Scientist: The binder covers a patch of strands and neighbouring loops on a cupin type-2 domain-containing protein from Mycolicibacterium.

The target is: MRTDLARGDTTVPVEIVTGGAPSTLIVQGLKLTPGASSGWHTHPGAEYSAITAGGVVLQTAESCTGTEFGSGQAVFIPAGVPHRVTNENAGAAEVVVTYTVPADAPLRIDAPDACVG

The starting minibinder, of 64 residues, is: MTALKKAIRELEKEGWMSMEVEPPYPKGDYYYADLTIEKYDPKSPKPNGYITKKIRLRILKSDQ

Structure prediction before any mutation:
């Protein structure tokens, strides 16, 4: 028996490079209710996430107004890129988040607001 | 930006994510909002490194 856990399509080229060093694969299920916010942060490795219900808005320095992602889409965030995720919709968002991070590295690093000014 | 959104932005500046934001409810001169917030702390007893708290914000109705 085979069961899908999550699926999402990206709209951008994706490359995940570890450089051959030991890595940790982390898979998390998140639920973000309306008004939820991740705050600004980075990861020391790539994040590759599937939106499985609802939608989120992703902010980066390159898109301060944010990019909307809905069910059936995937988000790719390169290592070291500051980002902030919010749920601006009236319903809950569900996300399957994957990380490929260097072994023994902290998963999250808080970052200043990349969109000030 | 509502007073609740402003409070969430202040929590972000302290490193707290707001994961669950329950609809505010009125009582007297206030609205109350119950939040589940998370902060990454690798010294957390949880394996994933996050500390989780439930908090209740009190917001003056005049600040809505």
């Amino acid at each position: 028996m085979r069961t899908d856990l999550a699926r999402g399509d990206t709209t951008v080229p994706v490359e995940i490079v570890t450089g051959g060093a030991p890595s940790t694969l982390i898979v998390q299920g998140l639920k973000l209710t309306p008004g939820a916010s991740s705050g600004w942060h980075t990861h020391p490795g790539a994040e590759y996430s599937a939106i499985t219900a609802g939608g989120v808005v992703l902010q980066t320095a390159e898109s301060c107004t944010g990019t909307e992602f809905g069910s059936g889409q995937a988000v790719f965030i390169p290592a070291g890129v500051p980002h902030r995720v919010t749920n601006e919709n009236a319903g809950a968002a569900e996300v399957v988040v994957t990380y490929t991070v260097p072994a023994d590295a902290p998963l999250r690093i808080d970052a200043p607001d990349a969109c000030v000014g | 930006m509502t007073a609740l959104k402003k409070a969430i932005r202040e929590l972000e500046k302290e490193g707290w994510m707001s994961m669950e934001v329950e609809p505010p409810y009125p009582k007297g001169d206030y609205y109350y909002a119950d939040l589940t917030i998370e902060k990454y702390d690798p010294k957390s007893p949880k394996p994933n490194g996050y500390i989780t708290k439930k908090i209740r914000l009190r917001i003056l109705k005049s600040d809505q």

Colleague: All the structures and shifts in binding here are computed, not measured. Each variant alters the parent, the best binder so far, and is compared with it.

Scientist: The binder's Ser18, in its first strand, forms a backbone hydrogen bond with target Ser37. What happens with asparagine in its place?

Colleague: Binding probably deteriorates sharply, and no reliable bound arrangement emerges. Asparagine is a poor strand former, which may unsettle the pairing.

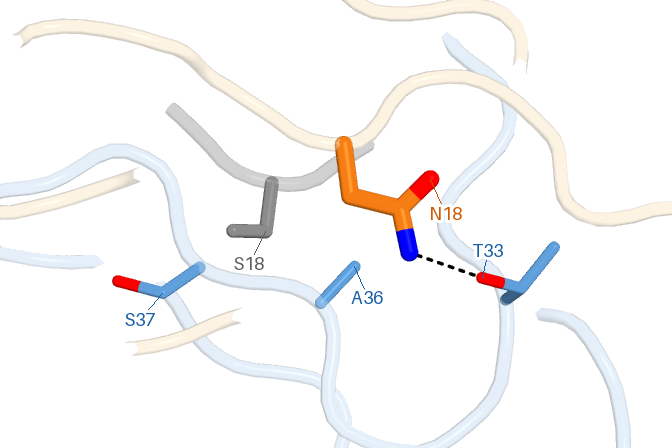
Asparagine in place of Ser18 near target Thr33, Ala36 and Ser37, with the old side chain gray, the new one orange and target residues blue. The close-ups each come from a single predicted structure, whose polar contacts are dashed; the text counts only contacts that most of the models share.

Scientist: Is leucine in place of Ser18, at that same backbone pairing, a gain or a loss?

Colleague: A predicted loss. The bond to Ser37 survives and binder Met19 gains contact with target Leu30 and Leu32, but binder Lys5 loses its salt bridge to target Glu88. The local contacts offer no explanation.

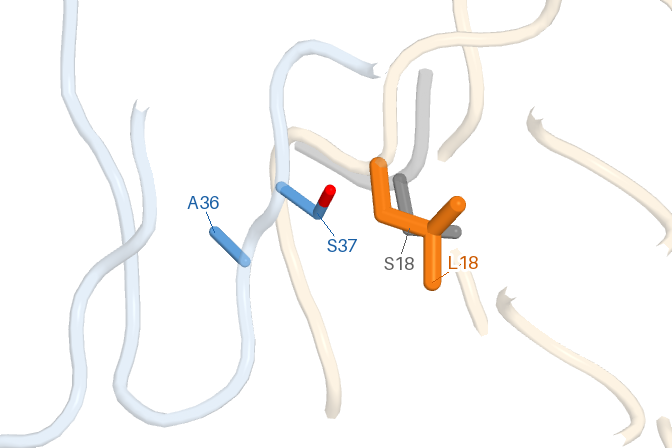
Leucine in place of Ser18, with target Ala36 and Ser37.

Scientist: Binder Met17 rests against target Ser38 and Arg108. What is expected of glutamate in its place?

Colleague: Probably improved binding, so this becomes the parent. Glu17 keeps both contacts and adds a salt bridge to Arg108, while binder Met19 reaches target Leu32. The gain likely comes from giving the positive arginine a negative partner.

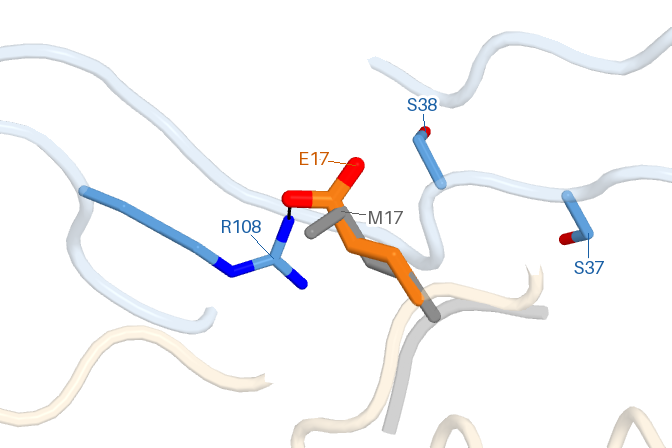
Glutamate in place of Met17, with target Ser37, Ser38 and Arg108.

Scientist: Met19 now touches Leu32 and makes a backbone hydrogen bond with target Thr33. How would you label glycine in its place?

Colleague: A large predicted loss. The backbone bond remains, but the Leu32 contact goes, and binder Val21 shifts from target Gly35 to Ala36. Glycine presumably leaves a hydrophobic spot uncovered and loosens the strand.

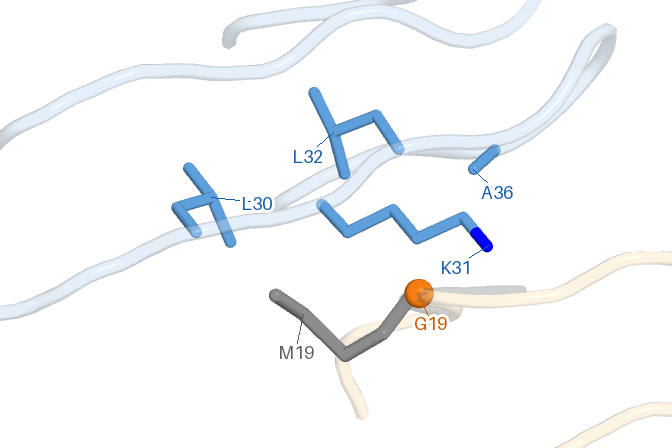
Glycine in place of Met19, with target Leu30, Lys31, Leu32 and Ala36.

Scientist: Tyr40, in the binder's third strand, lies against target Pro106, Leu107 and Arg108 and hydrogen-bonds to Leu107's backbone. Is isoleucine in its place an upgrade or a downgrade?

Colleague: A predicted downgrade. Only the Arg108 contact remains. Isoleucine seems too small to cover this loop as an aromatic ring does.

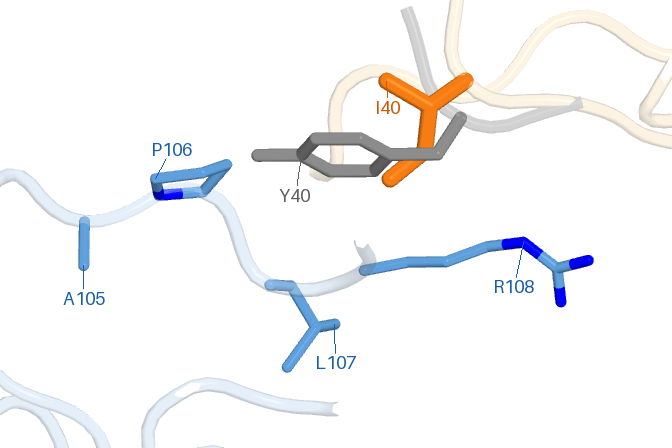
Isoleucine in place of Tyr40, with target Ala105, Pro106, Leu107 and Arg108.

Scientist: What happens with threonine in place of Ser18, the binder residue paired with Ser37?

Colleague: Binding probably improves, and the change is carried forward. The contacts are the same, so the reason may be conformational: threonine branches at its beta carbon, which favors an extended strand.

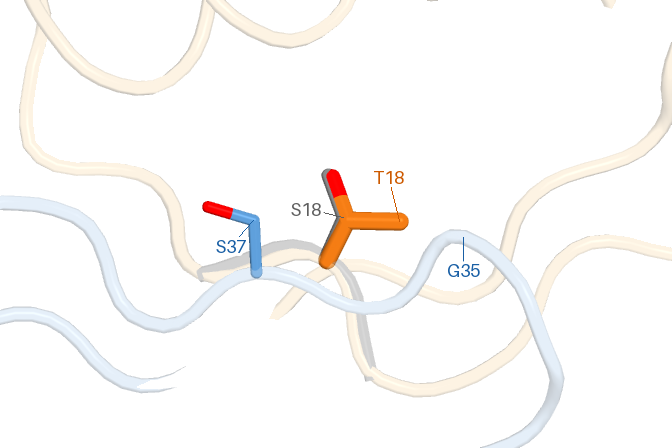
Threonine in place of Ser18, with target Gly35 and Ser37.

Scientist: Asn48, in a binder loop, only grazes target Gln28. Is aspartate in its place a gain or a loss?

Colleague: Seemingly neither; the prediction is a wash, and the parent stays. Asp48 hydrogen-bonds to Gln28, while binder Met19 and Tyr50 settle against target Leu30 and Arg108 respectively. Extra contacts need not bring a net benefit.

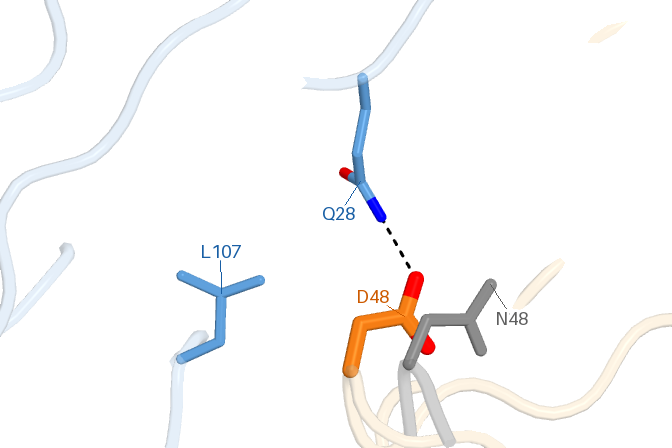
Aspartate in place of Asn48, with target Gln28 and Leu107.

Scientist: Glu12, on the binder's helix, hydrogen-bonds to target Ser37, sits against Gly39 and forms a salt bridge with Arg84. What is expected of aspartate in its place?

Colleague: Probably much diminished binding. All three contacts persist, so they do not account for the drop. Perhaps the shorter side chain makes them under strain, or suits the helix less well.

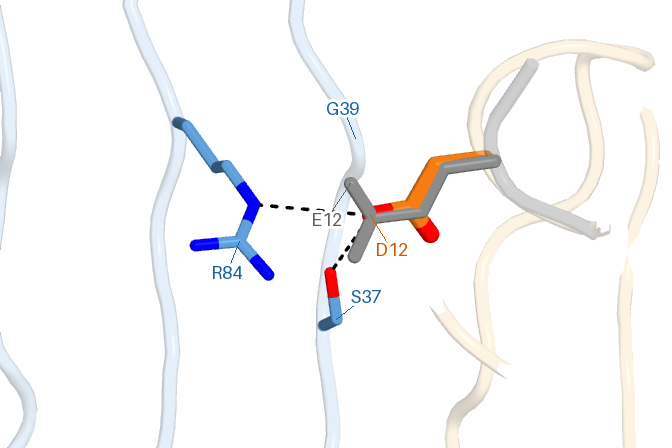
Aspartate in place of Glu12, with target Ser37, Gly39 and Arg84.

Scientist: How would you label alanine in place of Glu12, with those same three partners?

Colleague: A large predicted loss. Alanine merely brushes Gly39. Binder Met19 gains target Leu30, but binder Arg9 loses its contact with target Arg84 and its salt bridge to Asp113. Alanine suits helices, so the missing carboxylate is the likelier cause; it may help the two arginines tolerate each other.

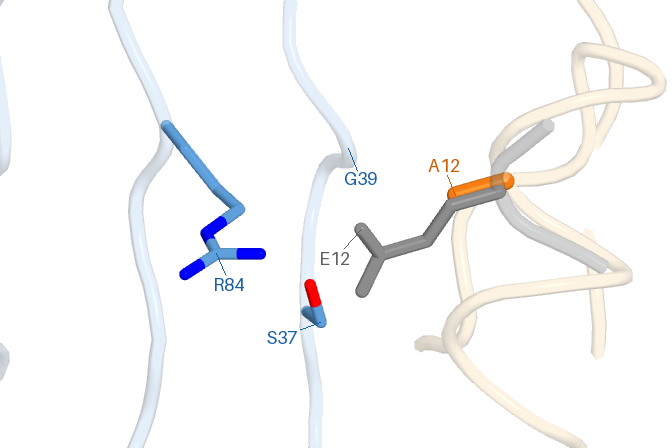
Alanine in place of Glu12, with target Ser37, Gly39 and Arg84.

Scientist: Tyr50, in the binder's fourth strand, lightly touches target Gln28, Leu107 and Arg108. Is aspartate in its place an upgrade or a downgrade?

Colleague: A steep predicted downgrade. Asp50 has no lasting contact with the target. The ring may matter more than its light contacts suggest, possibly by supporting the binder's own sheet.

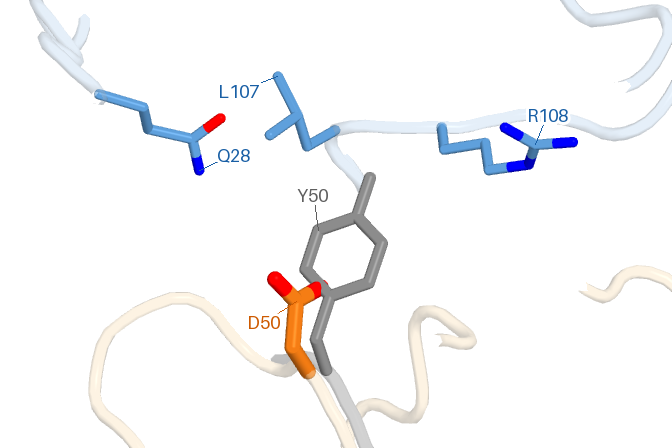
Aspartate in place of Tyr50, with target Gln28, Leu107 and Arg108.

Scientist: Next come lysine in place of Glu14, histidine in place of Glu20, tryptophan in place of Tyr40 and aspartate in place of Asn48, together. Glu14 has no stable target contact, Glu20 touches Thr33, Tyr40 covers Pro106 through Arg108, and Asn48 grazes Gln28. What happens?

Colleague: Binding probably improves, and all four enter the parent. Lys14 stays clear of the target. His20 keeps Thr33 and hydrogen-bonds to the backbone of target Lys31. Trp40 lies against Pro106 and Arg108 but gives up Leu107. Asp48 bonds to Gln28, and binder Met19 and Tyr50 again reach target Leu30 and Arg108. No single change can take the credit, and Asp48 alone appears neutral.

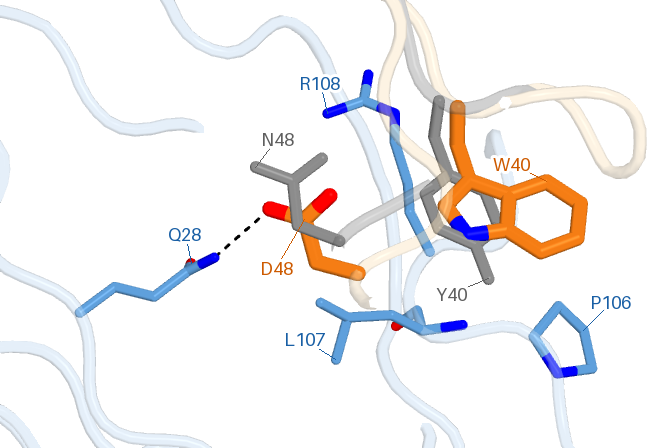
Tryptophan in place of Tyr40 and aspartate in place of Asn48, with target Gln28, Pro106, Leu107 and Arg108.

Scientist: Binder Met19 now touches both Leu30 and Leu32, alongside its backbone bond to Thr33. Is tyrosine in its place a gain or a loss?

Colleague: Seemingly a heavy loss in predicted binding. The backbone bond holds, but both leucine contacts disappear, as do the hydrogen bonds from binder His20 and Asp48. A rigid ring probably cannot fit where flexible methionine does.

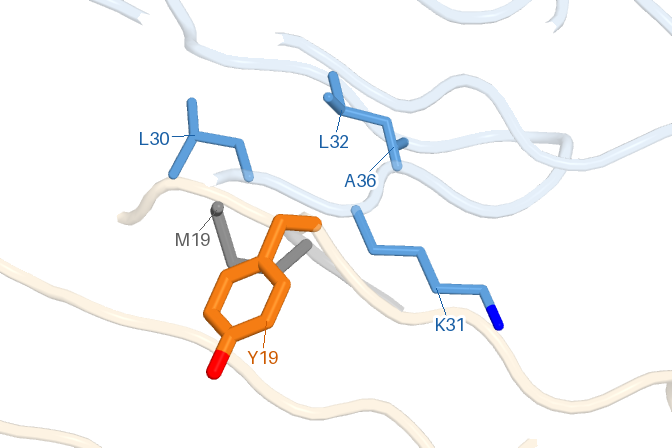
Tyrosine in place of Met19, with target Leu30, Lys31, Leu32 and Ala36.

Scientist: What is expected of valine in place of the binder's Thr18, which pairs with Ser37?

Colleague: Probably unchanged binding, so threonine stays. The backbone bond persists. Valine is also beta-branched but has no hydroxyl, suggesting that shape is what counts here.

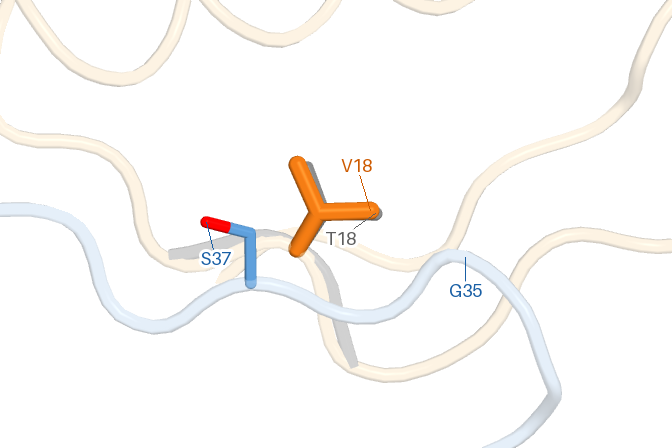
Valine in place of Thr18, with target Gly35 and Ser37.

Scientist: Binder Glu17 touches Ser38 and forms the salt bridge with Arg108. How would you label leucine in its place?

Colleague: A large predicted loss, with no dependable model of the complex. Leucine cannot pair with the charge. Uncharged methionine does give a complex, though, so leucine's branched shape may also fit poorly.

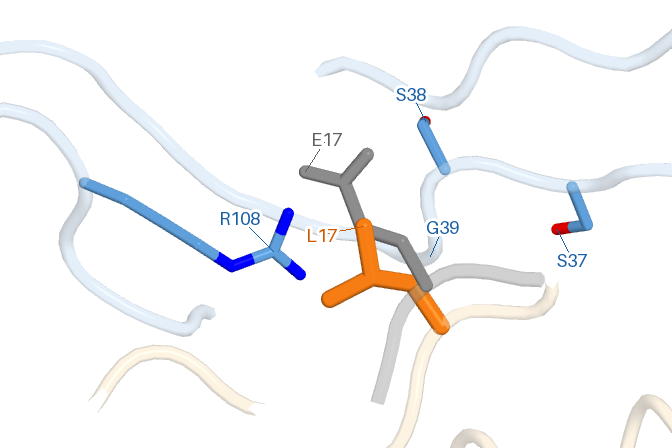
Leucine in place of Glu17, with target Ser37, Ser38, Gly39 and Arg108.

Scientist: Now take phenylalanine in place of Lys5, asparagine in place of Glu12, tyrosine in place of Trp16 and lysine in place of Glu17. Lys5, Glu12 and Glu17 form salt bridges with target Glu88, Arg84 and Arg108 respectively; Trp16 has no regular target contact. Upgrade or downgrade?

Colleague: A severe predicted downgrade, without a trustworthy bound structure. Removing those salt bridges and putting a positive charge near Arg108 could explain it, but the blame cannot be divided among the changes.

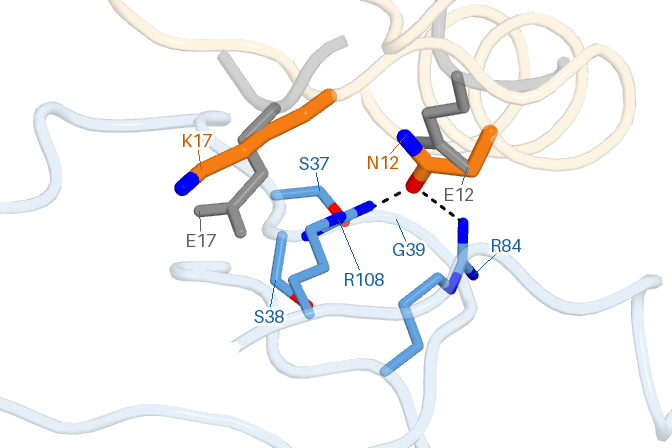
Asparagine in place of Glu12 and lysine in place of Glu17, with target Ser37, Ser38, Gly39, Arg84 and Arg108.

Scientist: What happens with serine in place of Met19, the binder residue against Leu30 and Leu32?

Colleague: Binding probably deteriorates greatly. The backbone bond to Thr33 survives, but the leucine contacts go, along with binder His20's and Asp48's hydrogen bonds and Tyr50's contact with target Arg108. Serine is likely too short and polar for this spot.

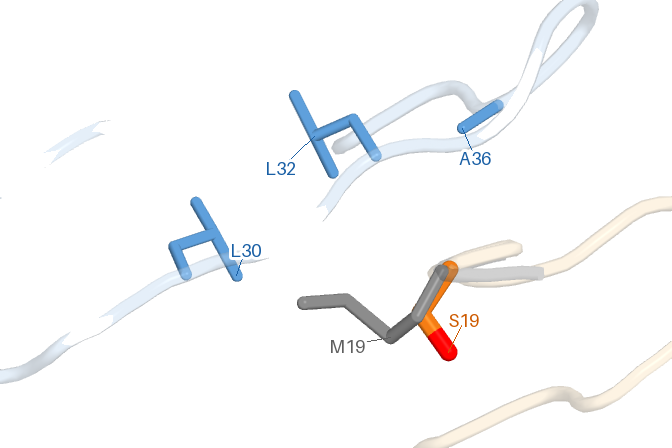
Serine in place of Met19, with target Leu30, Leu32 and Ala36.

Scientist: Arg9, on the binder's helix, sits against target Arg84 despite their like charges and forms a salt bridge with Asp113. Is tryptophan in its place a gain or a loss?

Colleague: A predicted loss. The ring touches Arg84, Asp113 and the target's own Trp40, but the salt bridge is gone. That pairing apparently outweighs added packing and relief from repulsion.

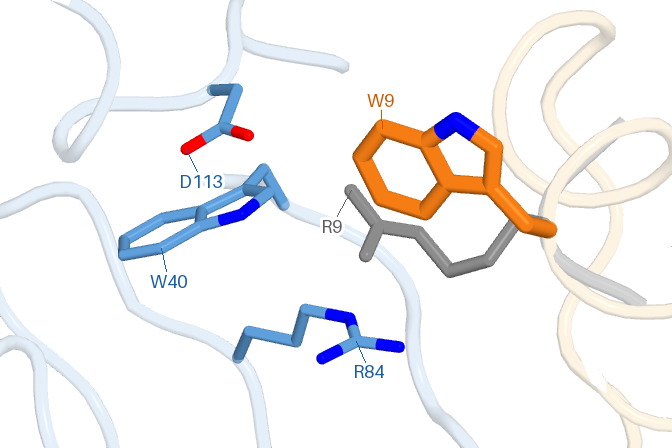
Tryptophan in place of Arg9, with target Trp40, Arg84 and Asp113.

Scientist: Which design is best overall?

Colleague: The one carrying Lys14, Glu17, Thr18, His20, Trp40 and Asp48. Its interface is modelled with confidence, and its predicted binding is far better than the starting binder's.

Its sequence is: MTALKKAIRELEKKGWETMHVEPPYPKGDYYYADLTIEKWDPKSPKPDGYITKKIRLRILKSDQ

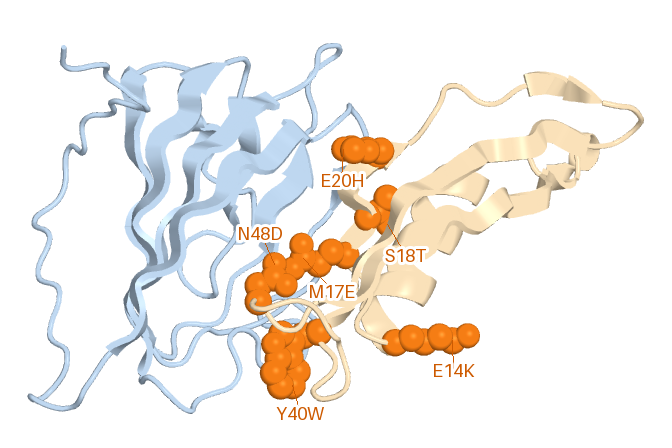
The final complex, with the target pale blue, the binder pale orange and side chains that differ from the start as orange spheres.

Scientist: So what does this target want from a binder?

Colleague: The predictions favor a binder strand whose backbone pairs with target Thr33 and Ser37, with beta-branched threonine or valine at position 18 and flexible, hydrophobic methionine at 19 against target Leu30 and Leu32. They favor glutamates at binder positions 12 and 17, facing target Arg84 and Arg108, arginine at 9 for target Asp113, and aromatic rings at 40 and 50 beside the loop bearing Arg108. Binder His20 and Asp48 add hydrogen bonds of uncertain individual worth.

They argue against shortening the binder's Glu12, putting leucine at 17, using asparagine or leucine at 18, swapping Met19 for something tiny or a rigid ring, and trading away the salt bridges or aromatic rings.